An antibody Fv against a Methylobacterium toxin

We start with an antibody Fv whose heavy chain (HC) and light chain (LC) sit around a positively charged helix and the strands beside it. These belong to our target, the cytotoxic translational repressor of a toxin-antitoxin stability system from an unclassified Methylobacterium. Every complex here is a computed model, and every binding outcome is a prediction rather than a measurement.

The target sequence: MMQVAYSKDAVRALTRMPANVARLIRTKIDEYAGHPGSQANNVKALKGQHGVYRLRVGDWRILFTQDGHILAIIKIAPRGSAYD

The starting design: VH: EVQLVESGGGLVQPGGSLRLSCAASGFTISRATMNWVRQAPGKGLEWVGEIYKFGKTTTTHYAESVKGRFTISRDDSKNSLYLQMNSLKTEDTAVYYCARENLGGDGGDYEAGSFDPWGQGTTVTVSS VL: DIVMTQTPLSLSVTPGQPASISCKSSQSLVSWDGYTYLNWVLQKPGQSPQRLIYEVSNRASGVPDRFSGSGSGTDFTLKISRVEAEDVGVYYCMQGSSPTTFGQGTKLEIK

Predicted structure:
Amino acid sequence: MMQVAYSKDAVRALTRMPANVARLIRTKIDEYAGHPGSQANNVKALKGQHGVYRLRVGDWRILFTQDGHILAIIKIAPRGSAYD
Amino acid sequence: EVQLVESGGGLVQPGGSLRLSCAASGFTISRATMNWVRQAPGKGLEWVGEIYKFGKTTTTHYAESVKGRFTISRDDSKNSLYLQMNSLKTEDTAVYYCARENLGGDGGDYEAGSFDPWGQGTTVTVSS
Amino acid sequence: DIVMTQTPLSLSVTPGQPASISCKSSQSLVSWDGYTYLNWVLQKPGQSPQRLIYEVSNRASGVPDRFSGSGSGTDFTLKISRVEAEDVGVYYCMQGSSPTTFGQGTKLEIK
């Protein structure tokens, strides 16, 4: 199970959205951290950015990196961002 | 009445160490991003680093000029912020301020990214 | 690191006259959440810094309405419609991304 670390940008995004949406996003991130394979259809490697991935949760895209121990959440952005 | 009070400044020789403290009252520091900012004599403001907690994870970031030499920590039971400064150089001579950056969420407001309040500052002089 | 460039670095103003300070960033300050974390900080003589403007144009509590902030993207401006003696000090723009960076400061004096 990877430990999750959030960037300041990601924290700001979570605090500005409705609490139920933020809780859903955090729950999905925790599910990925525990069982990465369970989210395979929602995860995509980003072109041109080695080791950088995008997790889809509803209308939101979560940009992250991982090393097997730390799941680093970089940005949380709405659908239609450059990270689709 | 939100307040920050720095202490622990003083005169130290190059290569020495010093630990600064910042006591917070009127708010809970674990719900904010806490920052250290310094100002060399006659110069502008320079960010030193930040510490914040989200979920179970505490994160710190440092300016390149102090990375590897300075460590920011927090004691939530004392509502206090610390700056451990090692391998001090003459260019570290400055007034050191702590400042609260509201992160949002349980900390209450959407003034994220701004610093309020600032402490009164504590002076560090690094001189032979 | 995002470089913040202020102009002018020094400003001498007759009381009652307007003042304007420019701040330019080396890259856009618009965050993915749609907010722009551009702030203005005032340091009065002998005092610690204090928040003046946050999120480009919002005045901090207790800041008179003669202070206004504007701008977008990379170009920002602080205006004082009528300068008063209590406005003397050094004004800094500041961007709230990590690492936080400050402009060089603009010293405002009364002539």
């Amino acid at each position: 199970m990877m430990q999750v670390a959030y960037s300041k940008d990601a924290v700001r995004a979570l605090t500005r959205m409705p609490a139920n949406v933020a809780r859903l996003i955090r729950t999905k991130i925790d599910e990925y951290a525990g069982h990465p394979g369970s989210q395979a259809n929602n995860v995509k490697a980003l072109k041109g950015q080695h080791g950088v991935y995008r997790l889809r949760v509803g209308d939101w895209r979560i940009l992250f990196t991982q090393d097997g121990h730390i799941l680093a959440i970089i940005k949380i952005a709405p659908r239609g961002s450059a990270y689709d | 009445e939100v307040q920050l009070v720095e202490s622990g400044g003083g005169l130290v020789q190059p290569g020495g160490s010093l630990r600064l403290s910042c006591a917070a009252s009127g708010f809970t520091i674990s719900r904010a991003t806490m920052n250290w900012v310094r100002q060399a004599p006659g110069k502008g403001l320079e960010w030193v680093g930040e510490i914040y907690k989200f979920g179970k994870t505490t994160t710190t970031h440092y300016a390149e000029s102090v990375k590897g030499r300075f460590t920011i920590s927090r004691d939530d039971s004392k509502n206090s912020l610390y700056l451990q400064m090692n391998s001090l150089k003459t260019e570290d001579t400055a007034v050191y301020y702590c400042a609260r950056e509201n992160l949002g969420g349980d900390g209450g407001d959407y003034e994220a990214g701004s610093f309020d309040p600032w402490g009164q500052g504590t002076t560090v002089t690094v001189s032979s | 690191d995002i470089v913040m460039t202020q102009t002018p670095l020094s400003l001498s103003v007759t009381p009652g006259q307007p003042a304007s300070i420019s701040c330019k960033s080396s890259q856009s300050l618009v965050s993915w959440d749609g907010y722009t974390y551009l702030n203005w900080v005032l340091q009065k003589p002998g005092q610690s810094p204090q928040r003046l403007i946050y999120e480009v144009s919002n005045r901090a509590s207790g800041v008179p309405d003669r202070f206004s902030g504007s701008g977008s993207g990379t170009d920002f401006t602080l205006k004082i419609s009528r300068v008063e003696a209590e406005d003397v000090g050094v004004y800094y723009c500041m961007q709230g991304s990590s690492p936080t960076t400050f402009g060089q400061g603009t010293k405002l004096e009364i002539k």

Numbering runs sequentially along each chain, and residues without an HC or LC label belong to the target. On the helix, Lys8 forms salt bridges with HC Glu50 and HC Glu101, Arg12 with HC Glu101, and Arg16 with LC Asp33 and LC Glu55. The second HC loop hydrogen-bonds to the target's backbone and sets HC Phe54 against a largely hydrophobic patch. Each trial alters the best design so far, called the reference, and is compared with it.

The first trial makes HC Thr57→Ala and LC Tyr35→Gly. The threonine hydrogen-bonds to the Val4 backbone and rests on Ala5, while the tyrosine lies against Arg16 and hydrogen-bonds to it. The variant ranks worse and is dropped. Its placement on the target is uncertain, but neither new residue can make those side-chain hydrogen bonds, which is a likely cost.

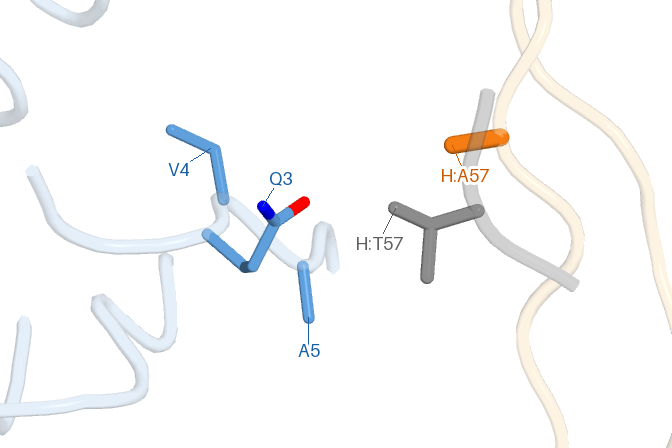
HC Thr57→Ala beside target Gln3, Val4 and Ala5, with the old side chain gray, the new one orange and target residues blue. These views use one predicted model apiece and draw its polar contacts as dashes; the discussion ignores those that don't recur across predictions.

Next come HC Phe54→Leu and HC Tyr110→Asp. The phenylalanine nestles among Tyr6, Val11, Leu14 and Arg26, whereas the tyrosine only grazes Thr15 and Arg16. This pair ranks far worse, and there is no reliable model of its contacts. Leucine may cover the patch less well than a flat ring, though the aspartate could share the blame.

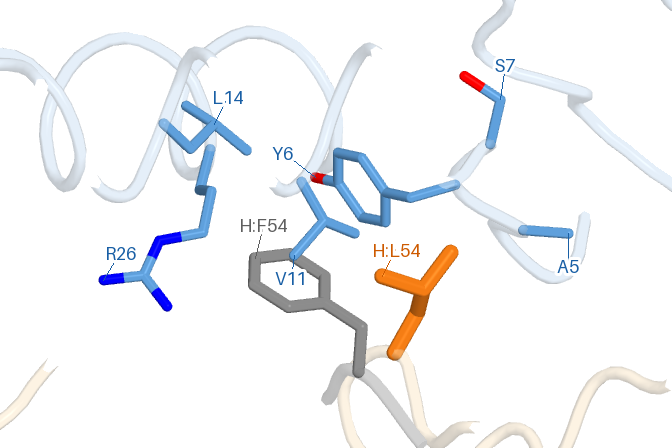
HC Phe54→Leu, overlaid on the reference pose, with target Ala5, Tyr6, Ser7, Val11, Leu14 and Arg26.

Trial three combines HC Leu103→Met, at a residue that leans on Lys8, with HC Gly113→Gln, at one that just reaches Arg12. It ranks worse. The new contacts cannot be trusted, so we can only suppose that methionine fits more loosely or that replacing glycine disturbs the third HC loop.

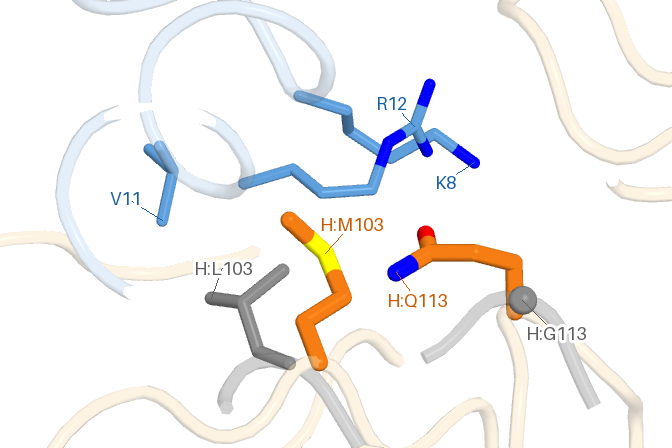
HC Leu103→Met and HC Gly113→Gln near target Lys8, Val11 and Arg12.

Now take HC Glu50→Trp and HC Phe54→Tyr. The glutamate pairs with Lys8, and the phenylalanine occupies the hydrophobic patch. The result ranks far worse, with no dependable placement. Exchanging a lysine's charge partner for a bulky neutral ring is a plausible cause, but this trial cannot separate the changes.

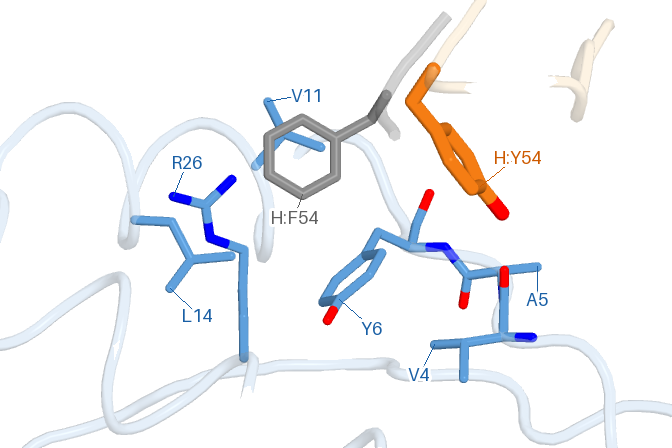
HC Phe54→Tyr, overlaid on the reference pose, with target Val4, Ala5, Tyr6, Val11, Leu14 and Arg26.

In trial five, HC Phe54→Asn replaces that same ring, and HC Gly113→Asn replaces the glycine at the fringe of Arg12. Together they rank far worse. The model leaves the interface unresolved, although a small polar amide would probably be a poor match for Val11 and Leu14.

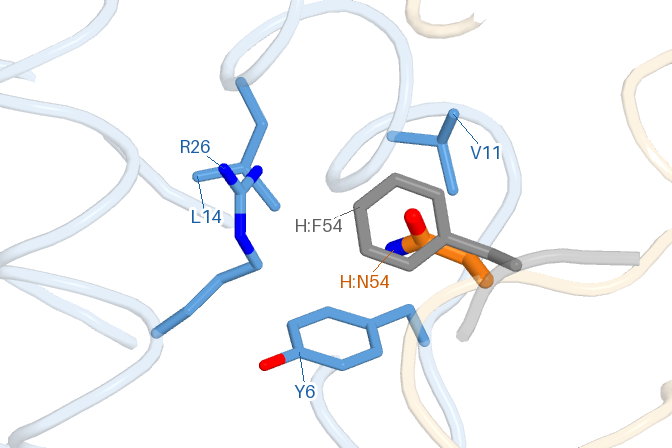
HC Phe54→Asn among target Tyr6, Val11, Leu14 and Arg26.

Moving to the third LC loop, we have LC Ser97→Tyr and LC Thr100→Tyr. The original residues brush Arg12 and Lys8, respectively. This variant ranks far worse, and how it would sit is unclear. Two large rings may crowd the space that the helix needs.

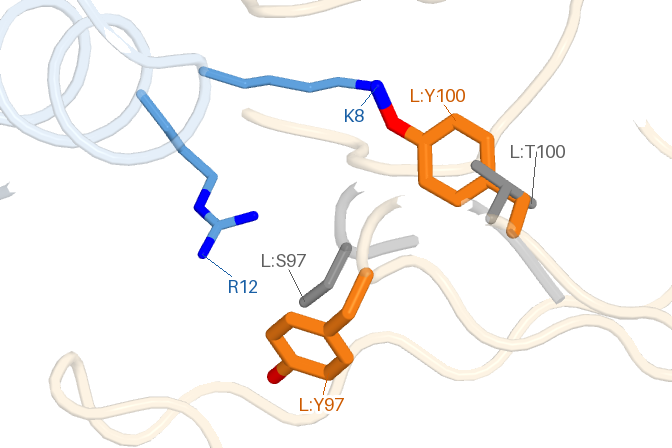
LC Ser97→Tyr and LC Thr100→Tyr near target Lys8 and Arg12.

Trial seven pairs HC Tyr110→Asp with LC Tyr37→Phe. The HC tyrosine skims Thr15 and Arg16, while the LC tyrosine presses on Arg12 and Arg16 and hydrogen-bonds to the latter. The design ranks about the same, so the start remains our reference. The aspartate finds no lasting partner, and the phenylalanine keeps only Arg12. Arg16 also loses its hydrogen bond with LC Tyr35 and its salt bridge with LC Glu55. The contacts do not explain why these losses cost so little.

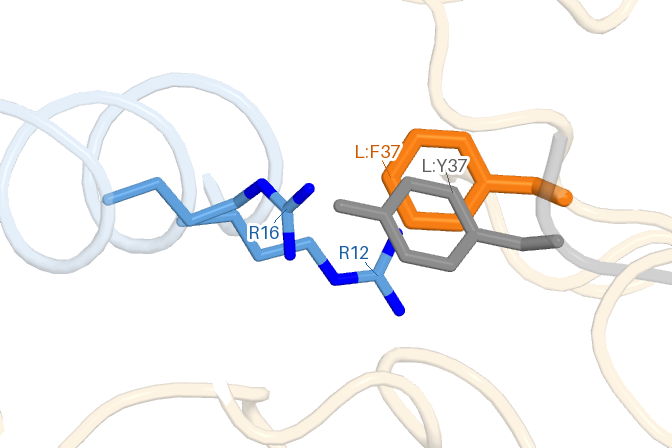
LC Tyr37→Phe beside target Arg12 and Arg16.

Trial eight makes HC Ala112→Leu and LC Ser97→Asn. The alanine has only glancing contact with Arg12 and Arg16, as the serine does with Arg12. This design ranks far better and becomes the reference, carrying both changes forward. The leucine lies across Arg12, Thr15 and Arg16, while the asparagine stays peripheral. The HC Gly105 backbone gains a hydrogen bond to Thr15, and LC Tyr35 loses its own to Arg16. Arginine has a hydrocarbon stem beneath its charge, and covering those stems probably helps, although neither change is tested alone.

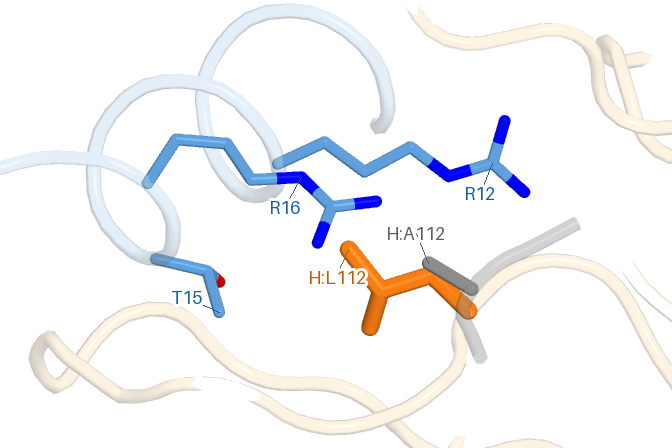
HC Ala112→Leu beside target Arg12, Thr15 and Arg16.

On that background come HC Thr33→Ile and HC Phe54→Tyr. The threonine scarcely meets Lys8, and the phenylalanine sits against Tyr6, Val11, Leu14 and Arg26. The pair ranks better, and both changes enter the reference. Isoleucine now presses on Lys8, while tyrosine keeps the ring's contacts and adds a hydrogen bond to Arg26. HC Tyr52 gains contact with Val11 and HC Tyr110 with Arg16, though the HC Glu101 bridge to Lys8 and the HC Gly105 bond disappear. Either change could supply the gain, and the result suggests that tryptophan was the main problem in trial four.

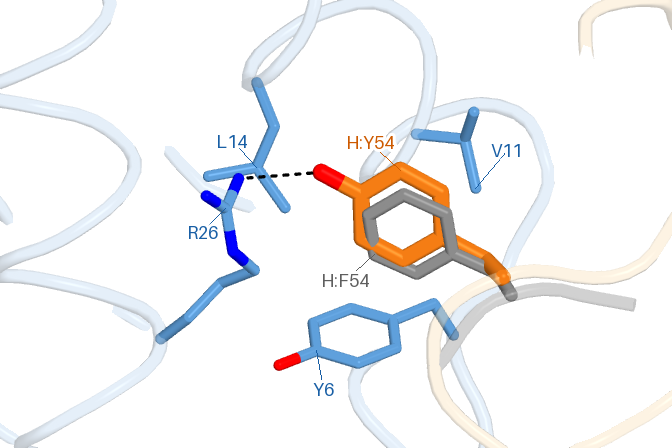
HC Phe54→Tyr among target Tyr6, Val11, Leu14 and Arg26.

Trial ten introduces LC Tyr37→Lys and LC Gly96→Asp. The tyrosine rests on Arg12 and hydrogen-bonds to Arg16, and the glycine's backbone bonds to Arg12. Against the reference, it ranks far worse. The aspartate keeps the backbone bond and forms salt bridges with Lys8 and Arg12, but the new lysine loses the Arg16 bond and brings positive charge close to Arg12. LC Trp32 also loses contact with Asp9. Repulsion, or the cost of burying new charges, may outweigh the added bridges.

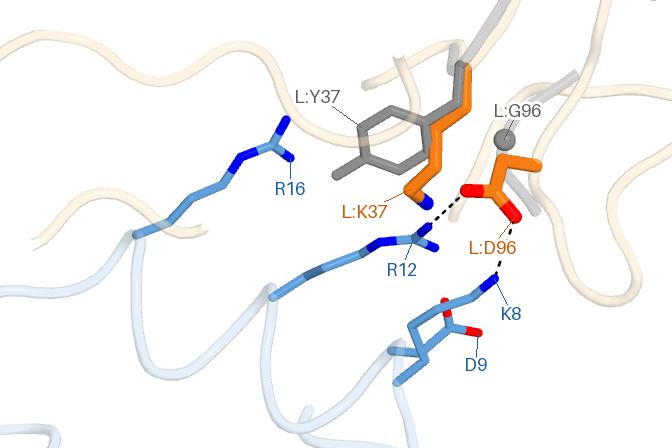
LC Tyr37→Lys and LC Gly96→Asp with target Lys8, Asp9, Arg12 and Arg16.

Consider next HC Ile33→Tyr and HC Tyr52→Trp. Both old residues flank Lys8, and HC Tyr52 also touches Val11 and hydrogen-bonds to the backbone of Tyr6 and Lys8. The variant ranks far worse. The new tyrosine contacts Lys8 and Val11, while the tryptophan lies on Ser7 and Lys8 and retains the backbone bond only to Tyr6. Lys8 regains its bridge to HC Glu101 but loses its packing with HC Glu50. The larger rings probably distort a closely fitted site.

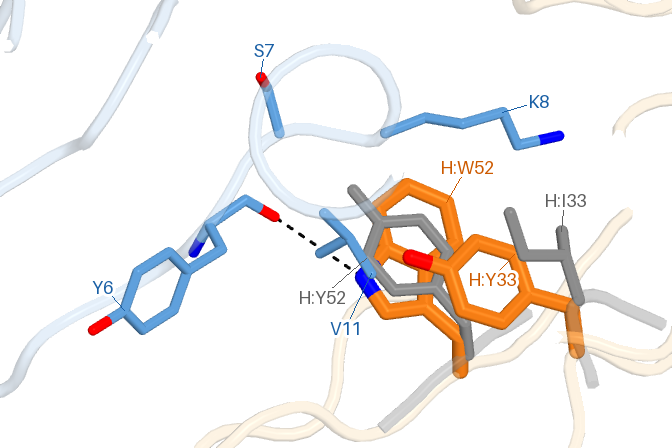
HC Ile33→Tyr and HC Tyr52→Trp with target Tyr6, Ser7, Lys8 and Val11.

Trial twelve makes HC Leu112→Val, where leucine spans Arg12, Thr15 and Arg16, and LC Asp33→Gly, where aspartate pairs with Arg16. It ranks worse. Valine reaches only Arg12, and glycine makes no consistent contact. The LC Tyr37 bond to Arg16 goes too, as does the LC Trp32 contact with Asp9. Both changes take support from Arg16, which may account for the decline, though trial seven tolerated other losses there.

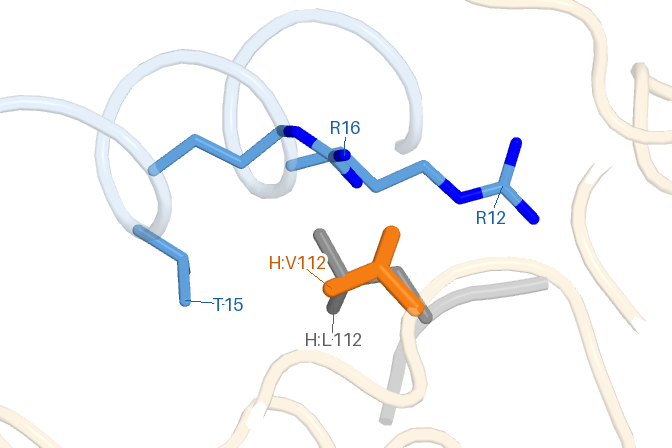
HC Leu112→Val beside target Arg12, Thr15 and Arg16.

Then we have HC Tyr110→Asp with HC Leu112→Met. Both old residues cover Thr15 and Arg16, and the leucine covers Arg12 as well. This combination ranks worse. Methionine keeps the leucine's partners, but the aspartate holds on to nothing. HC Glu101 regains Lys8 and LC Asp33 settles against Arg16, while LC Trp32 loses Asp9 and Ile76. The same aspartate was tolerated in trial seven, when the tyrosine hardly met the target, so the ring may matter more now that it is engaged.

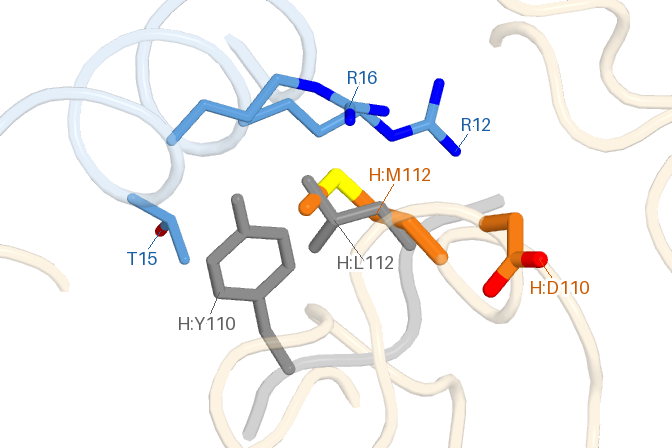
HC Tyr110→Asp and HC Leu112→Met with target Arg12, Thr15 and Arg16.

Trial fourteen brings HC Leu103→Asp and LC Ser98→Gly. In this reference the leucine rests on Val11, and the serine lightly touches Lys8. The design ranks far worse. The aspartate makes a backbone hydrogen bond to Thr15 but leaves Val11, and the glycine has no stable contact. HC Tyr52 also loses Val11, and LC Asp33 loses its bridge to Arg16, although HC Glu101 recovers its bridge to Lys8. Uncovering the hydrophobic valine is a likely penalty.

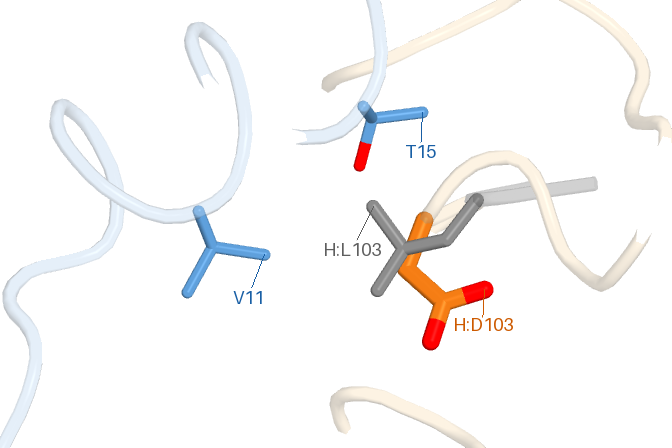
HC Leu103→Asp near target Val11 and Thr15.

Back in the second HC loop, we try HC Tyr52→Met and HC Thr57→His. The tyrosine bonds to the backbone of Tyr6 and Lys8, and the threonine to Gln3 and the Val4 backbone. These changes rank far worse. Methionine lies against Ser7, Lys8 and Val11, while histidine meets Val4 and Tyr6 and bonds to Asp30. New hydrogen bonds link HC Thr59 to the Tyr6 backbone, LC Tyr35 to Arg16 and LC Thr100 to Lys8. They apparently cannot make up for the original backbone bonds and the LC Glu55 bridge to Arg16, which are all lost.

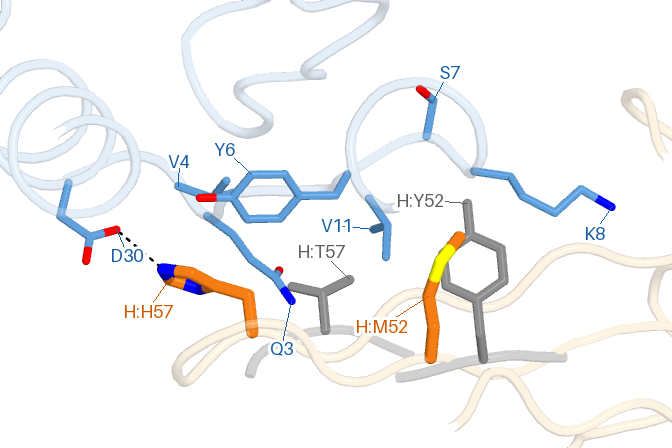
HC Tyr52→Met and HC Thr57→His with target Gln3, Val4, Tyr6, Ser7, Lys8, Val11 and Asp30.

Trial sixteen makes HC Leu103→Asn and LC Ser98→Arg, replacing the leucine on Val11 and the serine at the edge of Lys8. It ranks far worse. The asparagine trades Val11 for a backbone bond to Thr15, and the arginine merely brushes Ser7. HC Glu101 regains Lys8, but HC Tyr52 loses Val11 and HC Tyr110 loses Arg16. Since a neutral amide fares like aspartate, lost hydrophobic contact seems a better explanation than charge, although both trials also change LC Ser98.

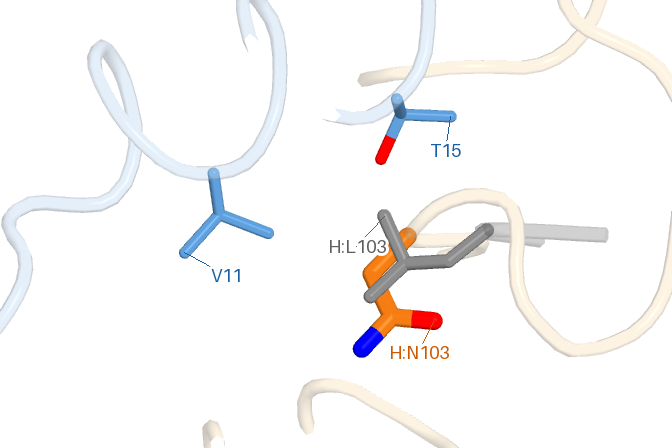
HC Leu103→Asn near target Val11 and Thr15.

Trial seventeen combines HC Tyr54→Phe with HC Glu101→Gln. The tyrosine fills the hydrophobic patch and bonds to Arg26, and the glutamate pairs with Arg12. The variant ranks far worse. Phenylalanine keeps the patch without the hydrogen bond, and glutamine bonds to Lys8 instead of Arg12. The LC Gly96 backbone also gains a bond to Lys8, while HC Tyr52 loses Val11 and HC Tyr110 loses Thr15 and Arg16. Phenylalanine served in earlier references, so the missing charge is the likelier cause, though the hydroxyl may contribute.

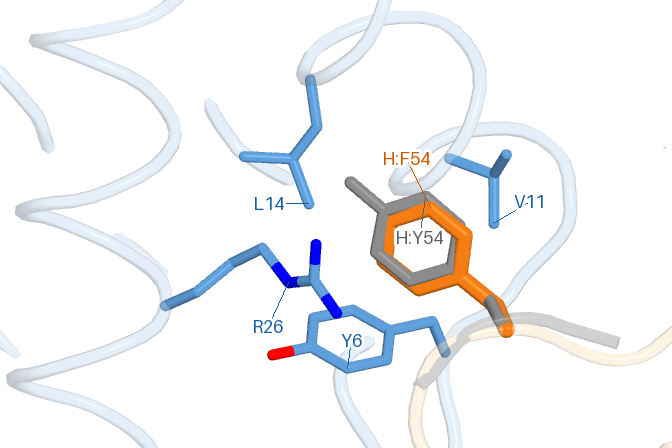
HC Tyr54→Phe among target Tyr6, Val11, Leu14 and Arg26.

The best design overall comes from trial nine and carries HC Thr33→Ile, HC Phe54→Tyr, HC Ala112→Leu and LC Ser97→Asn. It ranks far better than the start, and its interface is predicted with confidence.

Its sequence: VH: EVQLVESGGGLVQPGGSLRLSCAASGFTISRAIMNWVRQAPGKGLEWVGEIYKYGKTTTTHYAESVKGRFTISRDDSKNSLYLQMNSLKTEDTAVYYCARENLGGDGGDYELGSFDPWGQGTTVTVSS VL: DIVMTQTPLSLSVTPGQPASISCKSSQSLVSWDGYTYLNWVLQKPGQSPQRLIYEVSNRASGVPDRFSGSGSGTDFTLKISRVEAEDVGVYYCMQGNSPTTFGQGTKLEIK

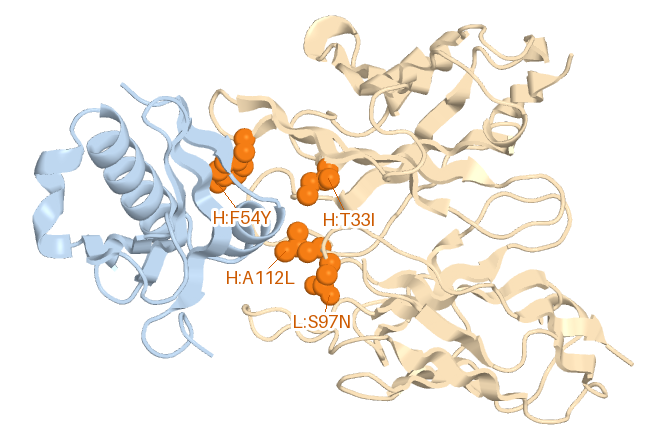
The final complex, with the target pale blue, the binder pale orange and side chains that differ from the start as orange spheres.

So what does this target want? The predictions favor acidic partners for its basic helix: HC Glu50 for Lys8, HC Glu101 for Arg12, and LC Asp33, perhaps helped by LC Glu55, for Arg16. They also favor hydrophobic cover along that helix, with HC Ile33 on Lys8, HC Leu103 on Val11, HC Leu112 across Arg12, Thr15 and Arg16, and HC Tyr110 alongside. Beside the helix, they favor an aromatic ring at HC position 54, probably best as a tyrosine that reaches Arg26, and the hydroxyl-bearing HC Tyr52 and HC Thr57 to hold the target's backbone.

Because the changes came in pairs, these individual preferences remain inferences. With that caution, the predictions argue against small polar residues facing Val11, larger rings crowded around Lys8, positive charge next to Arg12, and shortening the side chains that enclose Arg16.